Interviewer: What is the target, and where does the binder sit?

Designer: It is a PqiC family protein from an unclassified Luteibacter, possibly just one domain. A 64-residue minibinder lies against its beta strands and nearby loops. All structures and outcomes here are computed, not measured.

Interviewer: The target sequence is: MIRIERLTCVGALGLMVGACASAPVHYYTLLGTAPPTRSHMASQLWLDVGPVGVPSDLDQQAMVVRQSPTRVDVLDSEKWASPLGEEVRSAVSAQISSRLGAPDVHGLAVADGQPGVRVSIQLRRFEAWLGSRVLLRADWILTFVRDGRRDWVMCGGQFETTATDTYPGLVHAGQQVVAQMADRIADRIADVELHGNVGTVPCNGGGRTHDSSVQ

The starting binder is: SKFIFRFEANGGDFAYVVRPKKGNEDKIEDILIDFMRKRDPDDDDDDDEVEKEFEKLERKLKKV

Computed backbone of the complex, before any changes:
Amino acid sequence: MIRIERLTCVGALGLMVGACASAPVHYYTLLGTAPPTRSHMASQLWLDVGPVGVPSDLDQQAMVVRQSPTRVDVLDSEKWASPLGEEVRSAVSAQISSRLGAPDVHGLAVADGQPGVRVSIQLRRFEAWLGSRVLLRADWILTFVRDGRRDWVMCGGQFETTATDTYPGLVHAGQQVVAQMADRIADRIADVELHGNVGTVPCNGGGRTHDSSVQ
Amino acid sequence: SKFIFRFEANGGDFAYVVRPKKGNEDKIEDILIDFMRKRDPDDDDDDDEVEKEFEKLERKLKKV
């Protein structure tokens, strides 16, 4: 009887040590492999990509995966390397800067009289459906600064792409939709530079148009 | 003839262009950014509802 009790205590202790192991945490970034920095040689604008607004349910480091119209999973072991808004800001900055050949001077002093564009983004939806798709819905404001004046374009749009049924595949799809948004922003900036005004091209093709003025 | 406001909408996408005639650019920018942050996306698929939302914004900007 005494030998059996001693063996039981040792076995129980060993099992408790094994049960304390935790799963590894994986960290992801939306800043993917950028294309070569080949850009419009004529770009003379400074770029300022500001802080990106995120919905409160996504304002955390854990990845959020949608399971149905009414359910999300907040993942214990799959996290963004930085807050989601900064992940998006960095990816957008890199993509626009690369596409336009314009450095992002966010947080730096800008010389007087230099023309530029400020990009302000509000994410509305960032829905990740494992094995299905990633969907991004955002509004953004472009502030064109030149000759002591400011002109604005506010746009809204939706972007999506297919996603594999792995978390790395899901993040890759996230990188793609963020790049699509950044490309649309960059194309608008390039078009405004080419034509010299903000009113020539809509953000995503024409539909209903309404002009007005103030007396 | 130069427009000051231009609104465009197409199936959940939109554009709103602001080219002010007068100063007050700081106040105009604050209004636009506040509008974007507070905008309700539930109506984005209905072009008529998006247009109504921007008509309210335009009225506010005309008072500046």
């Amino acid at each position: 009887m005494i030998r059996i009790e001693r063996l039981t205590c040792v076995g129980a202790l060993g099992l408790m040590v094994g049960a304390c192991a935790s799963a590894p945490v994986h960290y992801y970034t939306l800043l993917g492999t950028a294309p070569p920095t080949r850009s419009h040689m004529a770009s003379q604008l400074w770029l300022d990509v500001g802080p990106v607004g995120v919905p409160s349910d996504l304002d955390q480091q854990a990845m959020v995966v949608r399971q149905s119209p009414t359910r999300v999973d907040v993942l214990d072991s799959e996290k963004w390397a930085s807050p989601l808004g900064e992940e998006v800001r960095s990816a957008v900055s890199a993509q626009i800067s690369s596409r336009l050949g314009a450095p992002d001077v966010h947080g730096l002093a800008v010389a007087d009289g230099q023309p530029g564009v400020r990009v302000s983004i509000q994410l509305r939806r960032f829905e990740a459906w494992l094995g299905s798709r990633v969907l991004l819905r955002a509004d953004w404001i472009l502030t064109f600064v030149r000759d002591g004046r400011r002109d604005w374009v506010m746009c809204g749009g939706q972007f999506e792409t297919t996603a594999t049924d792995t978390y790395p595949g899901l993040v890759h799809a996230g990188q793609q939709v963020v790049a699509q948004m950044a490309d649309r922003i960059a194309d608008r900036i390039a078009d405004v530079e080419l034509h010299g005004n903000v009113g020539t091209v809509p953000c995503n093709g024409g539909g209903r148009t309404h002009d007005s003025s103030v007396q | 003839s130069k427009f000051i406001f231009r609104f465009e909408a197409n199936g959940g996408d939109f554009a709103y262009v602001v080219r002010p005639k007068k100063g007050n650019e700081d106040k105009i920018e604050d209004i636009l950014i506040d509008f974007m942050r507070k905008r309700d996306p539930d109506d984005d698929d209905d072009d008529d509802e998006v247009e109504k939302e921007f008509e309210k914004l335009e009225r506010k900007l005309k008072k500046v």

Is the predicted effect of the binder mutations F3I+E51D on affinity positive, negative or null?

Designer: About null, so the parent sequence, our best so far, stays. Position 3, in the first strand, only grazes the target's tail with either side chain. In the second helix, the shorter D51 loses a salt bridge to target R208, which suggests that bridge is dispensable.

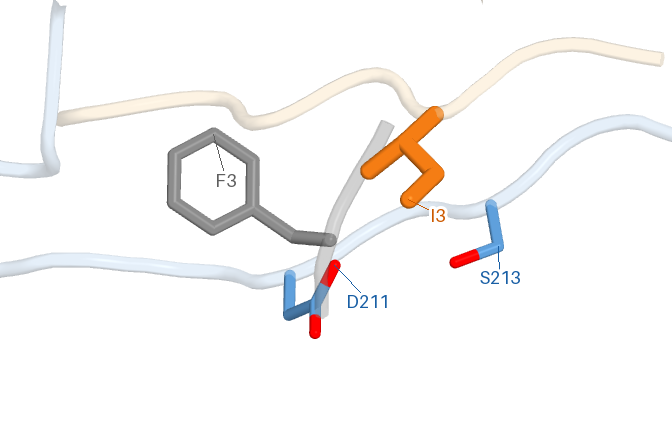
F3I near target D211 and S213, with the old binder laid onto the new pose, the old side chain gray, the new orange and target residues blue. Here and below, any dashes link polar atoms that lie close in one sampled model; the text counts only contacts that most of the models share.

Interviewer: Would the design bind better or worse after D43E?

Designer: Neither, it is predicted to be similar, and the mutation is not kept. This loop position stays acidic and makes no lasting target contact at either length.

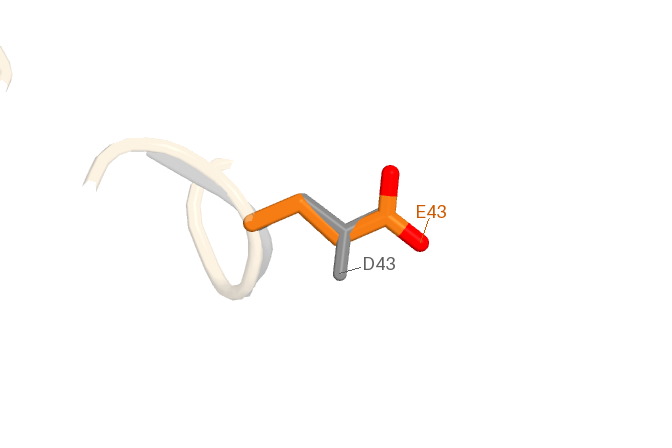
D43E, with no target residue close enough to draw.

Interviewer: Briefly, what is the expected effect of A15T+I33L?

Designer: It is expected to enhance binding, and both mutations are kept. In the second strand, A15 rests against target C203. Threonine also reaches P202 and, having a hydroxyl, hydrogen-bonds to the C203 backbone. In the first helix, L33 only brushes target I141, where isoleucine packed. The new hydrogen bond is a plausible cause, though neither mutation is tested alone.

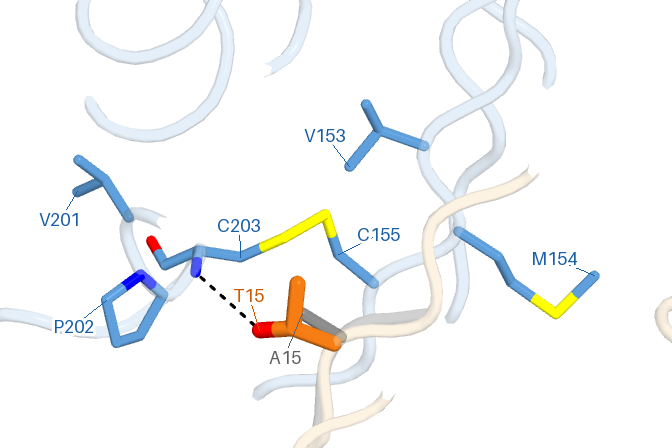
A15T among target V153, C155, P202 and C203.

Interviewer: Would you expect R6K+E53L to destabilise the complex?

Designer: Yes, it is likely destabilised, so both are dropped. K6, in the first strand, meets target T200 where arginine had no steady partner, and position 53, in the second helix, has none before or after. Binder E25 loses its salt bridge to target R150, but the contacts offer no clear explanation.

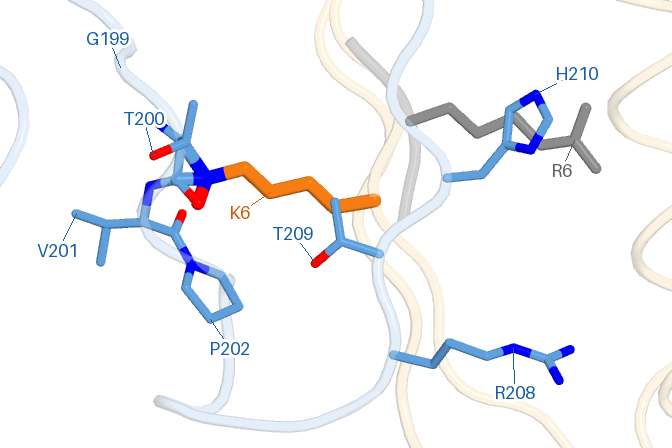
R6K near target G199, T200 and P202.

Interviewer: Tell me what E25Y does to affinity.

Designer: It raises predicted affinity and joins the parent sequence. Both side chains, in the first helix, lie against target R149, R150 and W152. Tyrosine gives up a salt bridge to R150 and a hydrogen bond to its backbone. Presumably its ring fits these arginines and the tryptophan well enough to outweigh that loss.

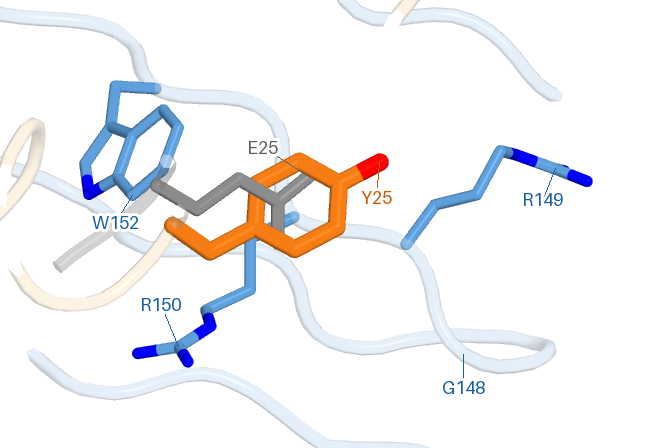
E25Y beside target R149, R150 and W152.

Interviewer: Is the effect of Y16F+M36Q positive, negative or null?

Designer: Positive, by prediction, and both carry forward. F16 preserves the second strand's backbone pairing with target M154. In the first helix, M36 packs across target S120, Q122 and D139 to I141. Glutamine stays in that patch, and its amide adds hydrogen bonds to the S120 and D139 backbones and the D139 side chain. That looks favorable, but either mutation could be responsible.

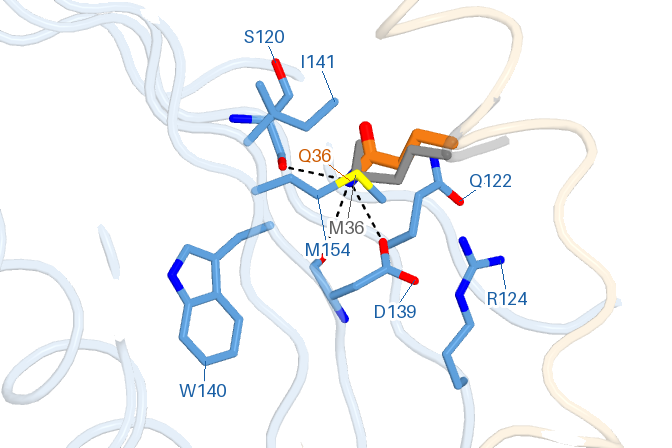
M36Q among target S120, Q122, D139 and I141.

Interviewer: Would binding be better or worse after L33F+P41D?

Designer: It is predicted to be far worse, and the pair is discarded. The binder adopts a different pose, with F33 in the patch that its own Q36 occupied. In the loop, D41 loses proline's contact with target R124. The bulky ring may force the shift, or losing the rigid proline may loosen the loop.

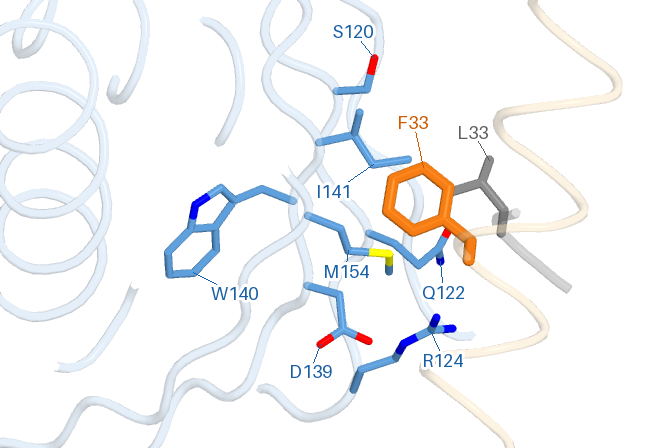
L33F near target S120, D139 and I141, with the old binder laid onto the new pose.

Interviewer: What effect should Y25E+Q36M have on binding?

Designer: It is expected to diminish binding, so the parent sequence stands. Both are reversions: E25 regains its salt bridge to target R150, and M36 loses the amide's hydrogen bonds. Since tyrosine alone outperformed glutamate earlier, its removal probably contributes.

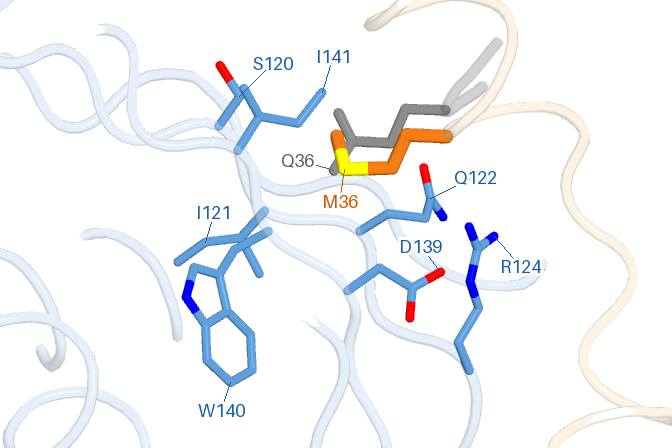
Q36M among target S120, Q122, D139 and I141.

Interviewer: Would Q36M+D40T destabilise the complex?

Designer: No, predicted stability stays about the same, and neither is adopted. Loop position 40 has no steady target partner either way, while M36 again trades hydrogen bonds for packing. Unless T40 compensates, methionine serves about as well as glutamine, which points to Y25E as the main cost in the previous step.

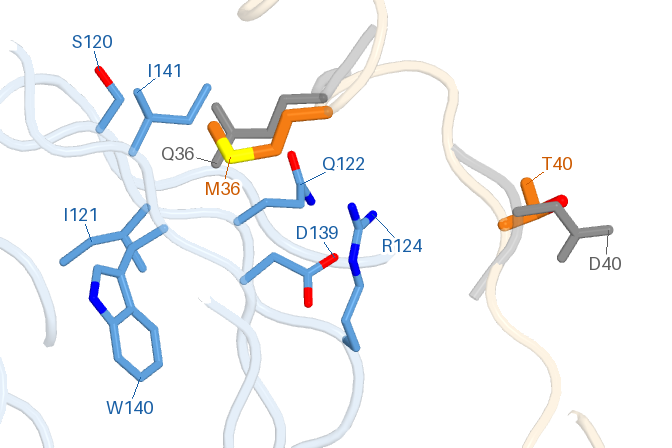
Q36M+D40T, with target S120, R124, D139 and I141.

Interviewer: What does V18I+Y25K do to affinity?

Designer: It lowers modelled affinity, so both are set aside. I18, in the second strand, retains its backbone pairing and packing with target W152, and K25 touches the same residues as tyrosine. A positive charge beside target R149 and R150 may be unwelcome, but the larger I18 could also matter.

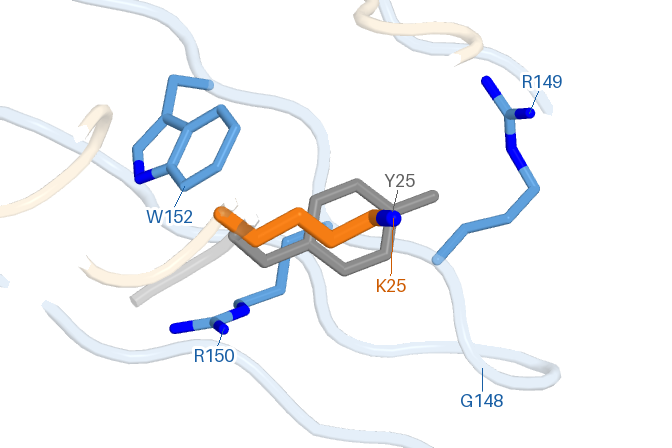
Y25K beside target R149, R150 and W152.

Interviewer: Is F14Y+E29R positive, negative or null for affinity?

Designer: Strongly negative in the prediction, and it is rejected. F14, in the second strand, lies over target M154 to G156 and pairs with the G156 backbone. E29, in the first helix, forms salt bridges with target R118 and R150. After mutation the pose changes: Y14 meets target R208 instead, and both bridges vanish. Repulsion among arginines is a likely cause, though the added hydroxyl may contribute.

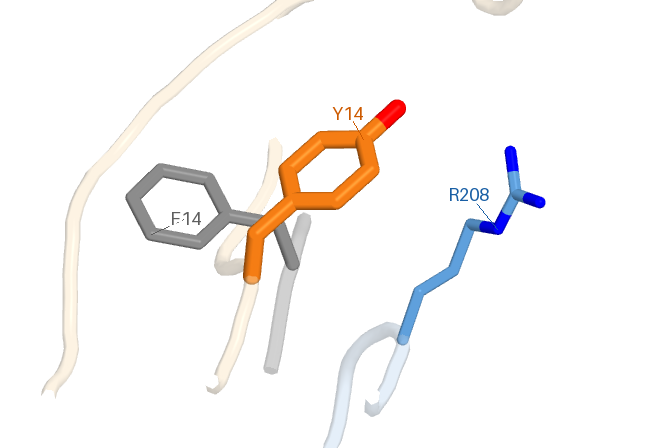
F14Y near target R208, with the old binder laid onto the new pose.

Interviewer: Would the design bind better or worse with V17A+E29R?

Designer: Far worse, by prediction, so neither is kept. The binder cannot be placed reliably, leaving only the old contacts to reason from. V17, in the second strand, sits against target V153 and V198, and alanine offers less hydrophobic surface. The charge reversal at 29 is common to this step and the previous one, which strengthens the case against it.

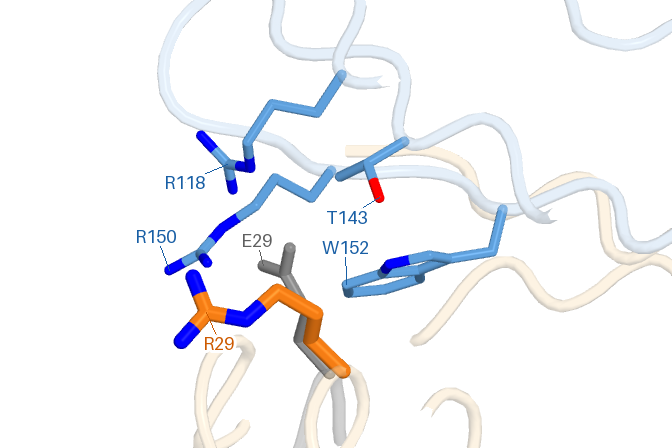
E29R near target R118, R150 and W152, with the variant laid onto the earlier design's pose.

Interviewer: In short, what is expected of E8D+F54M?

Designer: It is expected to weaken binding, and the parent sequence is unchanged. D8, in the first strand, gains closer contact with target P202. In the second helix, M54 loses the ring's contact with target M154, and two binder loop interactions with target R137 also disappear. Those losses may outweigh the gains, which include a salt bridge from binder E51 to target R208.

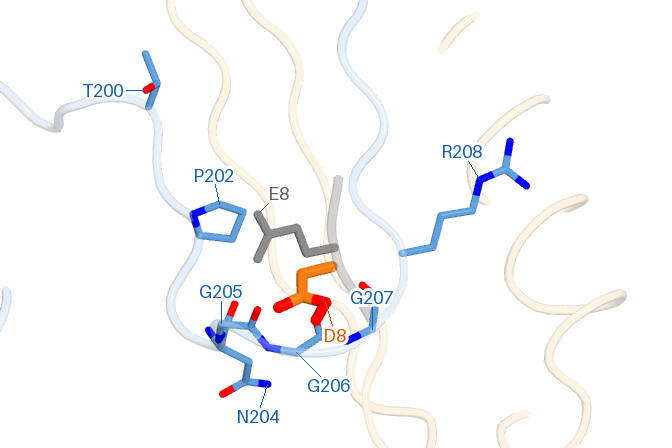
E8D near target T200, P202 and N204.

Interviewer: Would you expect I28T+E29V to destabilise the complex?

Designer: Yes, the predicted loss is large, and both are dropped. These first-helix neighbors still touch target W152, but valine cannot form the salt bridges to R118 and R150. Simply removing the acid may therefore be costly, although threonine also puts a more polar group against the tryptophan.

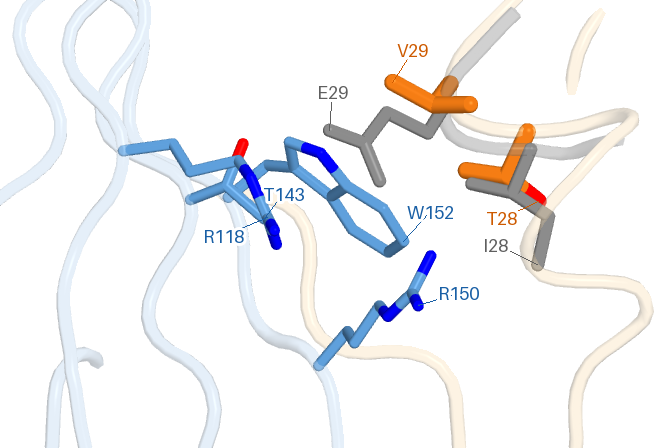
I28T+E29V beside target R118, R150 and W152.

Interviewer: Tell me what E29A+Q36H does to affinity.

Designer: It sharply lowers computed affinity and is not carried forward. No reliable pose emerges. Alanine cannot pair with the target's arginines, and histidine's ring may fit poorly where flexible glutamine and methionine both sit. Losing E29 again looks harmful, but it has always changed alongside another residue.

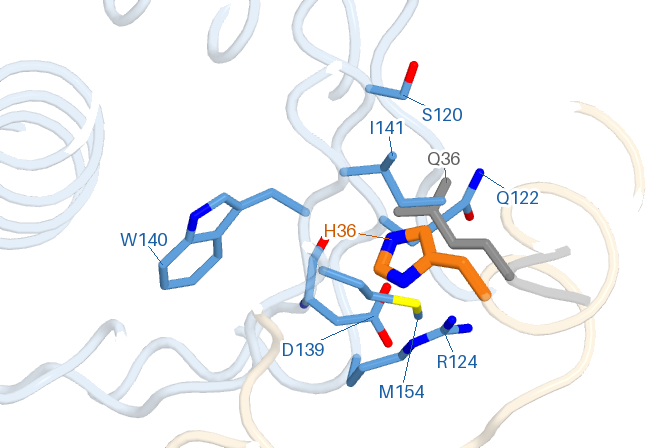
Q36H near target S120, Q122 and D139, with the variant laid onto the earlier design's pose.

Interviewer: Is the effect of F14I+Y25W positive, negative or null?

Designer: Negative, as modelled, so the parent sequence remains. I14 keeps the backbone pairing with target G156 but loses the ring's packing over M154 to G156. W25 keeps tyrosine's contacts and adds a hydrogen bond to the target's G148 backbone. The lost packing seems the likelier cause, though tryptophan's bulk cannot be excluded.

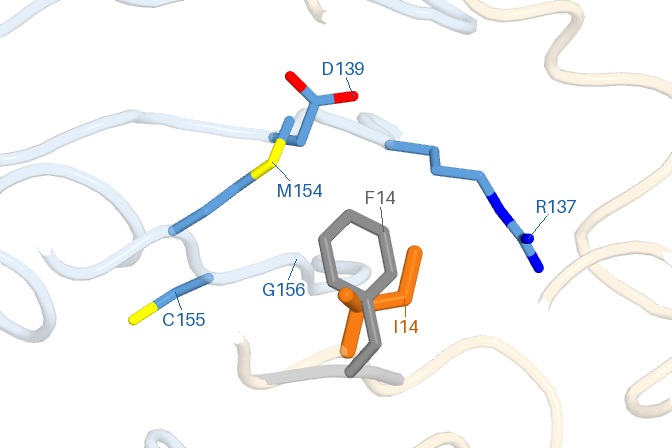
F14I beside target M154, C155 and G156.

Interviewer: Which design is best overall?

Designer: The one carrying A15T+Y16F+E25Y+I33L+M36Q. It is predicted to bind far better than the start, with a confidently modelled interface. Its sequence is: SKFIFRFEANGGDFTFVVRPKKGNYDKIEDILLDFQRKRDPDDDDDDDEVEKEFEKLERKLKKV

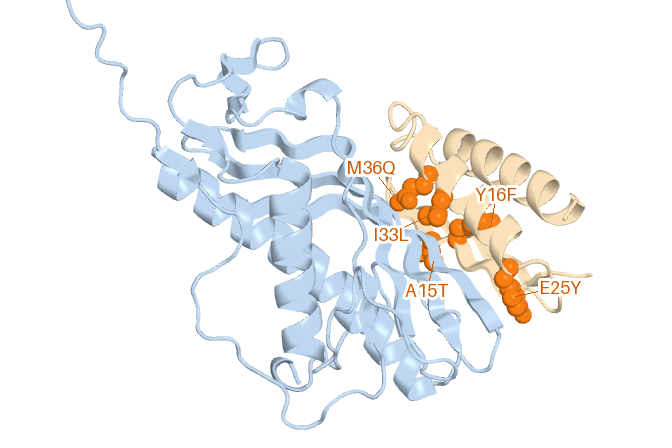
The final complex, with the target pale blue, the binder pale orange and side chains that differ from the start as orange spheres.

Interviewer: What does this target want from a binder?

Designer: The predictions favor a strand, binder positions 14 to 18, paired with the target backbone from W152 to G156. Along it they favor phenylalanine at 14, threonine at 15 reaching target C203, and valines at 17 and 18, though those preferences come from paired mutations.

In the binder's first helix, the clearest gain is tyrosine at 25, against target R149, R150 and W152. Glutamate at 29 appears central, bridging target R118 and R150. Hydrophobic I28 covers target W152, position 36 seems to accept glutamine or methionine, and F54 in the second helix rests on target M154.

The predictions argue against removing the acid at 29, placing a charge at 25, replacing phenylalanine at 14 or 54, or combining a bulky ring at 33 with the loss of P41.